User: The target is a DUF6385 domain-containing protein from Bacillales.

Target sequence: MLGATITTGTLSSVTAISQKSFLEQETLGITTADALTPLSPVTTSILGLYSFFVYNSGTNPVNTQVEVSADGTHYFVDTISIDPLAAGSVDVLVPARFLKYTRLSYSSTTPGSPSTIDVIVNAQGT

Starting minibinder: SNFRELYRIFKKAREAVMEFMEEMRRNGRPSRRRGRAYVRKNFPEYADSPEFWHMFFKMLDKLLEQ

Predicted structure:
């Protein structure tokens, strides 16, 4: 075993590989409701950039927001889209803070006027 | 579909942000100006994509706030 050579070379490679730790989780074809509805939370296990890609493939506007929780039960609003996500449009929401749990919540902007959205969460370590 | 193309652009914008921030760890302070320059140099095929810039700055601006 050549500990110094293997450890040094391996450690450099592991550092580069660890920068590529990532999460990708898709929830496609969501029909929105008037009530604010959360997606399943992700456990914030990667220190780095978390982002929610949201595409509105339907015909009506949708409100979105990022919520965070320390305990998985009590959620607080972290980031809200300033404007409703228009039909055919895309937005990206990025949490400003890390707590153990992070989720996207959505609602129909116009009561009784649902839309369809696709959501993909990505996380990658720095 | 339009969704998959927009998502592909998003993934490139995310890649660009992460690479830029890593470069800035060595070379000083990140900024919007330096981010634009980084994209023009290293991701020139996206320099005329409004969708790329929208998503790139949505992510970068949040990181600059942290």
């Amino acid at each position: 075993m050549l500990g110094a050579t293997i450890t040094t070379g391996t450690l450099s490679s592991v550092t580069a590989i660890s920068q590529k730790s990532f999460l990708e989780q898709e929830t496609l074809g969501i029909t929105t409701a008037d009530a604010l509805t959360p997606l399943s939370p992700v456990t914030t296990s990667i220190l780095g950039l978390y982002s929610f890609f949201v595409y509105n493939s339907g015909t009506n506007p949708v409100n979105t927001q990022v919520e965070v929780s320390a305990d998985g039960t009590h959620y607080f609003v972290d980031t809200i889209s300033i404007d409703p996500l228009a039909a055919g449009s895309v937005d990206v929401l990025v949490p400003a803070r890390f707590l153990k749990y992070t989720r996207l919540s959505y609602s129909s902007t116009t009561p009784g006027s649902p839309s369809t959205i696709d959501v993909i969460v990505n996380a990658q370590g720095t | 579909s339009n969704f998959r193309e927009l998502y592909r652009i998003f993934k490139k914008a995310r890649e660009a942000v992460m690479e830029f921030m890593e470069e800035m760890r060595r070379n000083g302070r990140p900024s919007r100006r330096r981010g634009r320059a980084y994209v023009r140099k290293n991701f020139p095929e996206y320099a005329d994509s409004p969708e790329f810039w929208h998503m790139f700055f949505k992510m970068l601006d949040k990181l600059l706030e942290q």

All structures and binding changes here are computed predictions, not measurements.

What happens with the binder mutations Arg14Met, Glu22Leu and Met59Pro?

Advisor: Arg14 hydrogen-bonds to the target's Ser51 and Leu49 backbone, Met59 rests on target Leu49, Val92 and Val94, and Glu22 has no stable partner. The variant scores below the starting design. Met14 reaches only target Gln124, and Pro59 only Val94. Proline probably disrupts the binder's third helix, though its effect is not isolated.

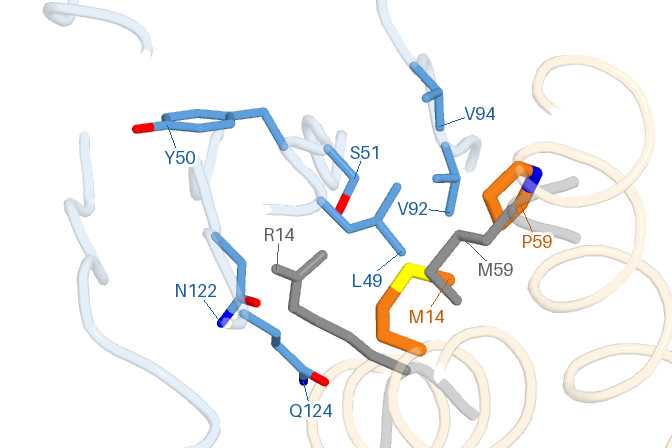
Arg14Met and Met59Pro near target Leu49, Ser51 and Val94, with old side chains gray, new ones orange and target residues blue. These views use one predicted model apiece and draw its polar contacts as dashes; the text follows the consensus of the predictions, so the two can differ.

User: What about Phe3Lys, Met18Trp and Glu22Val?

Advisor: In the binder's first helix, Phe3 touches target Phe53, Tyr55, Asp118 and Ile120, while Met18 touches Leu49, Gln124 and Thr126. This is a far poorer predicted binder than the start. Lys3 forms a salt bridge with Asp118 but leaves Phe53 and Ile120, Trp18 trades Gln124 for Gly125, and Val22 stays free. Lost hydrophobic cover or tryptophan's bulk could be responsible.

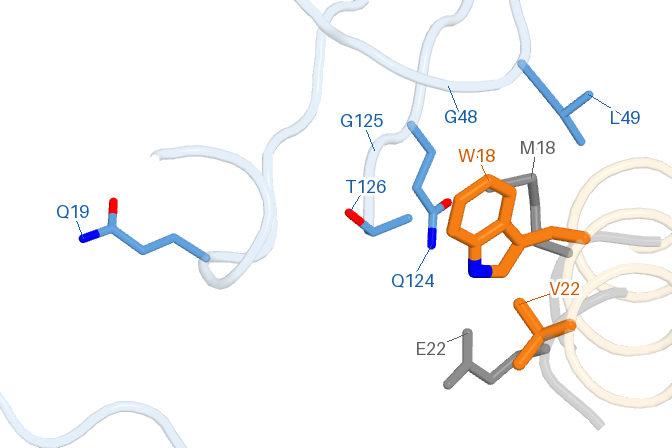
Met18Trp and Glu22Val with target Leu49, Gln124, Gly125 and Thr126.

User: And Leu6Tyr alone?

Advisor: Leu6, also in the first helix, lies against target Tyr55 and Val90. The mutation is predicted to stabilize the complex and is kept. Tyr6 retains those neighbors and adds target Phe53, so its broad ring probably covers this aromatic patch more fully.

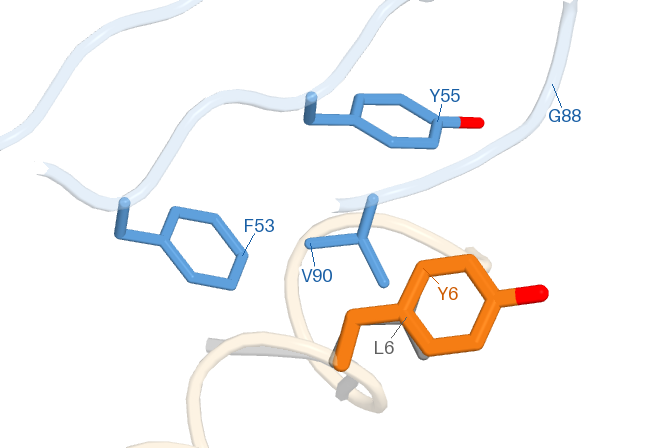
Leu6Tyr with target Phe53, Tyr55 and Val90.

User: With Tyr6 in place, what does Lys62Ala do?

Advisor: Lys62, in the third helix, hydrogen-bonds to target Thr79 and lies along the loop residues Val94 and Ala96. This variant scores far below the best design so far. Ala62 keeps only Val94, and binder Met59 loses its own contact there. A methyl group seems too small to cover this loop.

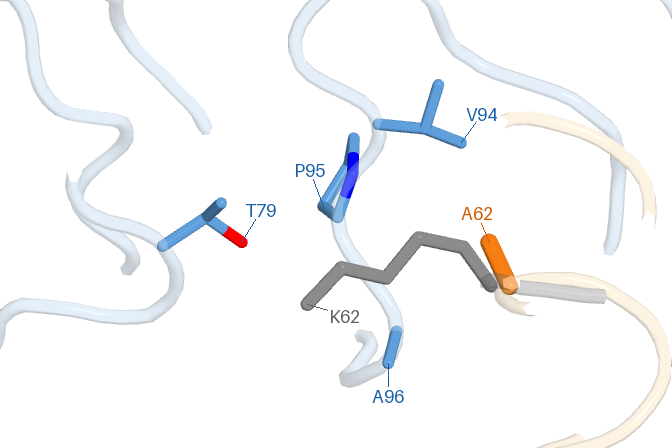
Lys62Ala with target Thr79, Val94 and Ala96.

User: How about Lys62Tyr with Gln66Asp?

Advisor: Besides the same lysine, this replaces Gln66, which hydrogen-bonds to the target's Pro95 backbone and touches Phe98. The pair is predicted to destabilize the complex greatly. Tyr62 meets target Leu49, Val94, Pro95 and Phe98 but lacks the Thr79 bond, Asp66 makes no lasting contact, and binder Lys58, Met59 and Leu63 lose some packing. Either mutation could account for the damage.

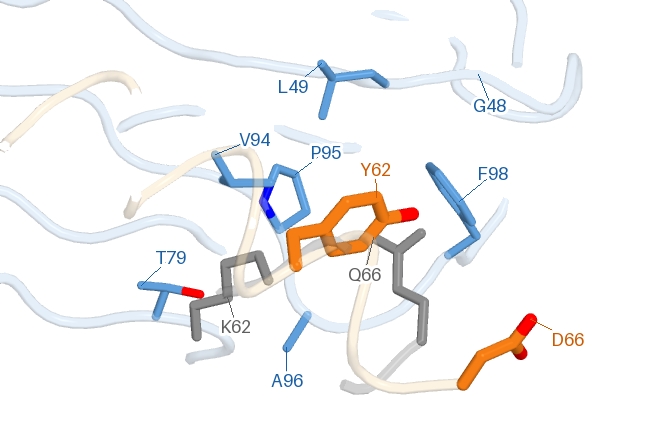
Lys62Tyr and Gln66Asp with target Thr79, Val94, Pro95 and Phe98.

User: What comes of Phe3Met and Phe10Tyr?

Advisor: Phe3 covers the patch around target Phe53 and Ile120, and Phe10 sits on Ser51, Phe53, Val92 and Asn122. The result is a better predicted binder, so both mutations carry forward. Met3 gives up Ile120, while Tyr10 keeps the ring's contacts and adds hydrogen bonds to Ser51 and Asn122. Binder Lys11 also gains a salt bridge with target Glu24. The new hydroxyl plausibly helps by satisfying polar groups beside the ring, although Met3 may contribute.

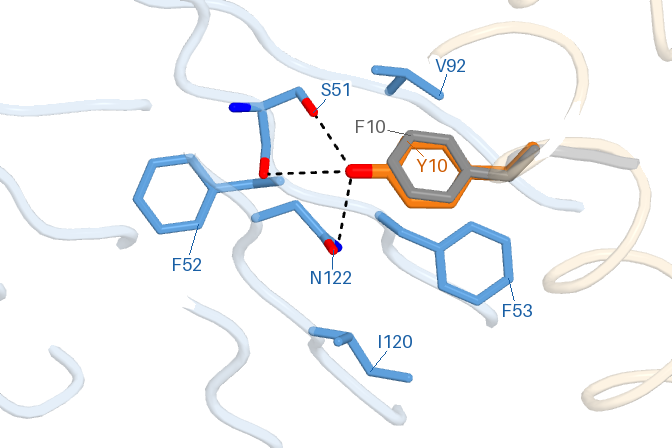
Phe10Tyr with target Ser51, Phe53, Val92 and Asn122.

User: And Arg14Met, Glu22Asp and Lys62Arg together?

Advisor: Arg14 bonds to target Ser51 and the Leu49 backbone, Glu22 grazes Thr126, and Lys62 now touches only Val94. This variant scores above the best design so far and replaces it. Met14 rests on target Asn122 and Gln124, and Asp22 is free. Arg62 hydrogen-bonds to target Thr79 and the Val94 backbone while lying along Val94, Pro95 and Ala96. That fuller hold on the loop may outweigh the bonds lost with Arg14.

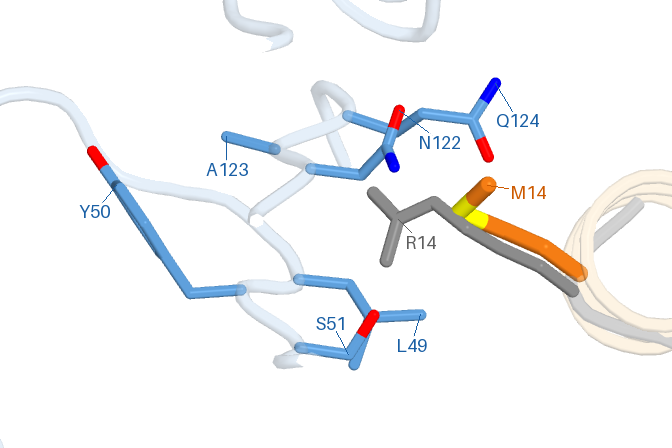
Arg14Met with target Leu49, Ser51, Asn122 and Gln124.

User: What do Tyr6Asn and Glu51His do?

Advisor: Tyr6 covers target Phe53, Tyr55 and Val90, while Glu51 only brushes Val90. Together the mutations are predicted to destabilize the complex. Asn6 loses Tyr55, and His51 finds no regular partner. A small polar amide is probably a weak substitute for a ring on this patch.

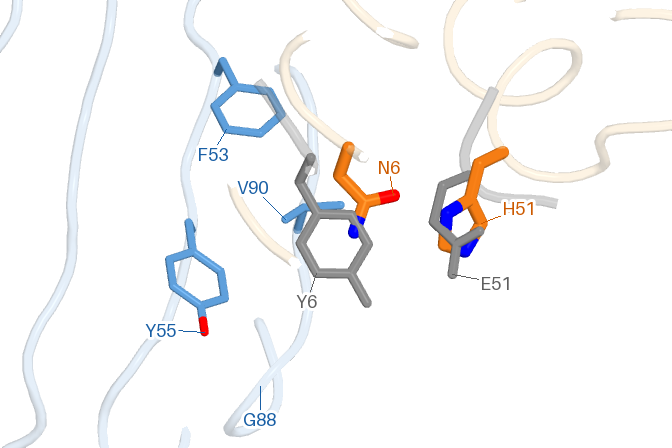
Tyr6Asn and Glu51His with target Phe53, Tyr55 and Val90.

User: What about the reversal Asp22Glu?

Advisor: Asp22 has no persistent contact with the target. The variant scores about level with the best design so far, and Asp22 stays. Glu22 is just as unengaged, which likely explains why the extra length matters little.

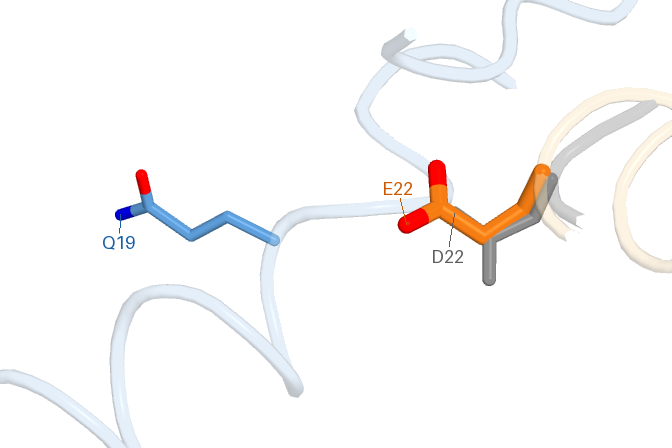
Asp22Glu with target Gln19.

User: How do Met14Thr, Glu51Ala and Arg62Pro fare?

Advisor: Met14 touches target Asn122 and Gln124, Glu51 skims Val90, and Arg62 holds Thr79 and the Val94 loop. They give a poorer predicted binder. Thr14 keeps only Gln124, Ala51 is free, and Pro62 keeps only Val94. Proline is the likeliest cause, since it removes arginine's hydrogen bonds and may distort the helix.

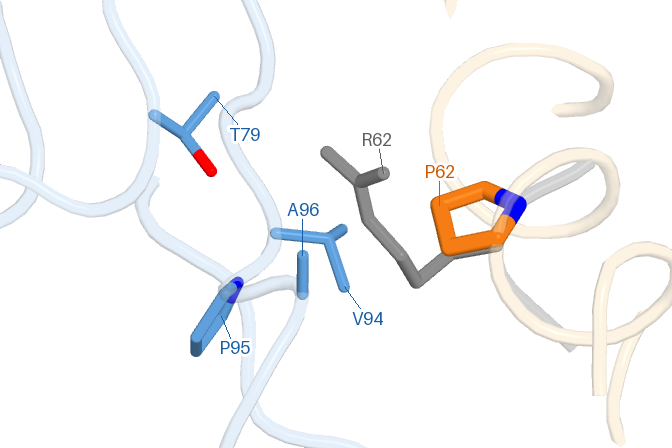
Arg62Pro with target Thr79, Val94, Pro95 and Ala96.

User: And Met3Phe, Arg62Ser and Leu63Arg?

Advisor: Met3 touches target Leu28, Phe53, Tyr55 and Asp118, Arg62 spans Thr79 and the loop, and Leu63 leans on Leu49. The combination scores below the best design so far. Phe3 exchanges Leu28 for Ile120. Ser62 touches Val94 and bonds to the Pro95 backbone but misses Thr79 and Ala96, while Arg63 still meets Leu49. Serine's short reach or a charge beside that leucine could be the cost.

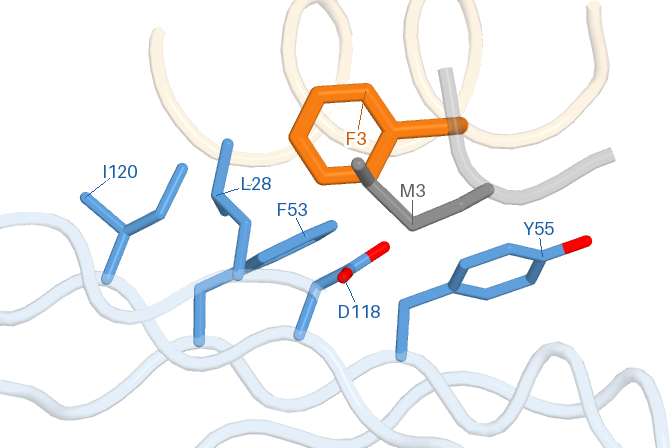
Met3Phe with target Leu28, Phe53, Tyr55 and Ile120.

User: What does Met14Asn do by itself?

Advisor: Met14 lies against target Asn122 and Gln124. Predicted binding is essentially unchanged, and Met14 is retained. Asn14 touches only Gln124, suggesting that methionine's packing on Asn122 adds little.

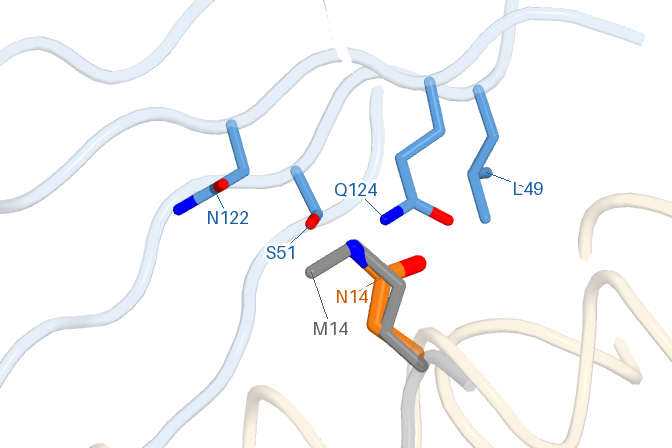
Met14Asn with target Asn122 and Gln124.

User: And Tyr10Met?

Advisor: Tyr10 hydrogen-bonds to target Ser51 and Asn122, with its ring against Phe53 and Val92. This mutation is predicted to destabilize the complex severely. Met10 retains only Phe53, binder Met3 loses target Leu28 and Asp118, and binder Arg4 loses its salt bridge with target Glu26. The ring and hydroxyl together appear to anchor this part of the first helix.

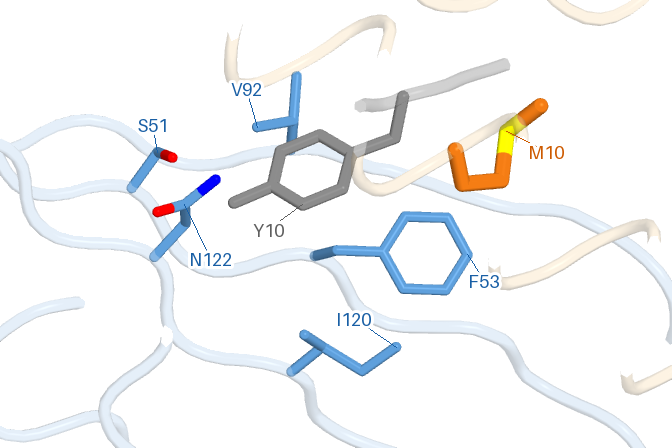
Tyr10Met with target Ser51, Phe53, Val92 and Asn122.

User: What happens with Asp22Ser and Arg62Trp?

Advisor: Asp22 is free, while Arg62 bonds to target Thr79 and the Val94 backbone. The variant scores on a par with the best design so far and is not adopted. Ser22 remains free. Trp62 loses those bonds but spreads over target Gly48, Leu49, Val94 and Phe98 and bonds to the Pro95 backbone. Broad packing may make up for arginine's polar contacts.

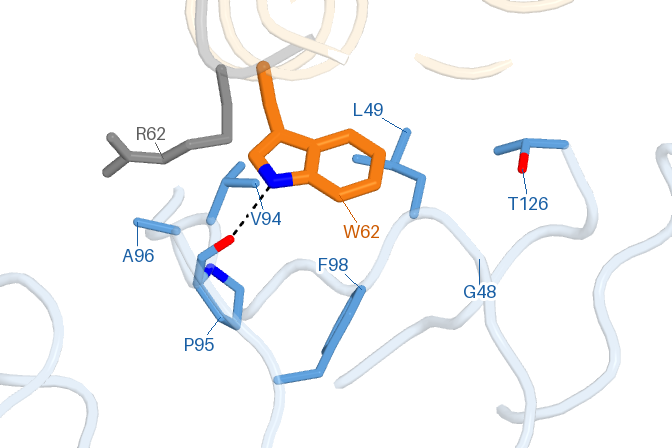
Arg62Trp with target Gly48, Leu49, Val94, Pro95 and Phe98.

User: How about Met18Arg, Asp22Met and Lys58Phe?

Advisor: Met18 sits on target Leu49, Gln124 and Thr126, and Asp22 has no partner. Lys58 forms a salt bridge with target Asp91 and bonds to the Val92 backbone. This is a much poorer predicted binder. It cannot be placed reliably on the target, so there are no new contacts to explain the result. Losing the salt bridge or putting a charge near Leu49 might be responsible.

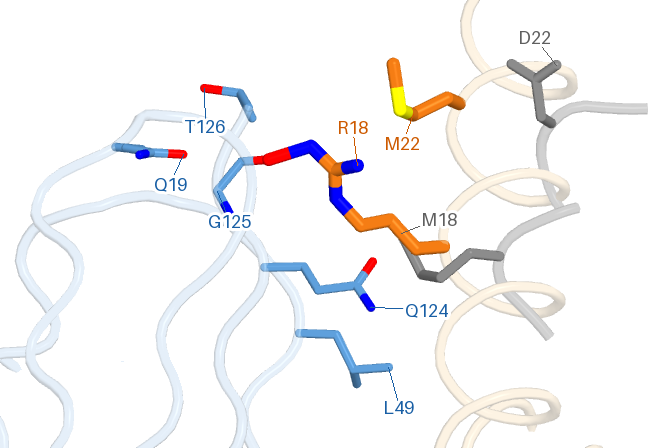
Met18Arg and Asp22Met with target Leu49, Gln124 and Thr126.

User: And Asp22His?

Advisor: Asp22 again starts without a stable target contact. The predicted stability of the complex hardly moves, so Asp22 remains. His22 finds no partner either, and binder Met18 loses target Gln124 at no evident cost.

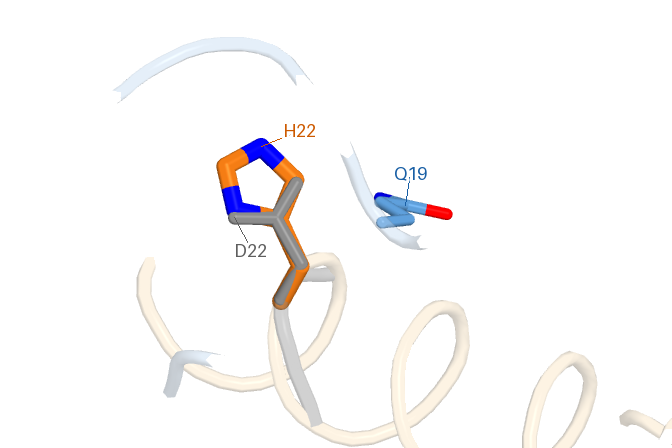
Asp22His with target Gln19.

User: Which design is best overall, and what does this target want from a binder?

Advisor: The best carries Phe3Met, Leu6Tyr, Phe10Tyr, Arg14Met, Glu22Asp and Lys62Arg. It scores far above the start, and its interface is predicted with confidence.

Final sequence: SNMREYYRIYKKAMEAVMEFMDEMRRNGRPSRRRGRAYVRKNFPEYADSPEFWHMFFKMLDRLLEQ

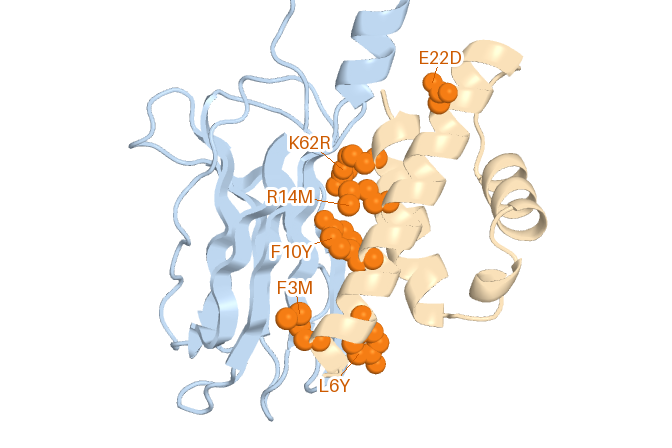
The final complex, with the target pale blue, the binder pale orange and side chains that differ from the start as orange spheres.

The predictions favor aromatic side chains from the binder's first helix lying across the target's strands. Tyrosine at position 6 covers target Phe53, Tyr55 and Val90, and tyrosine at position 10 combines ring packing with hydrogen bonds to target Ser51 and Asn122. In the third helix, position 62 favors a long side chain that covers the target's Val94 loop and donates a hydrogen bond. Arginine does this, and tryptophan serves about as well.

Binder Met3, Met18, Met59 and Leu63 supply hydrophobic packing, and Lys58 pairs with target Asp91. These look worth preserving, although each is changed only alongside other mutations. Binder position 22 tolerates several polar residues, and position 14 accepts methionine or asparagine.

The predictions disfavor removing the ring at position 10 or trimming position 62 to alanine. Less directly, they argue against a small polar residue at position 6, proline in the third helix, and charges at the hydrophobic positions 3, 18 and 63.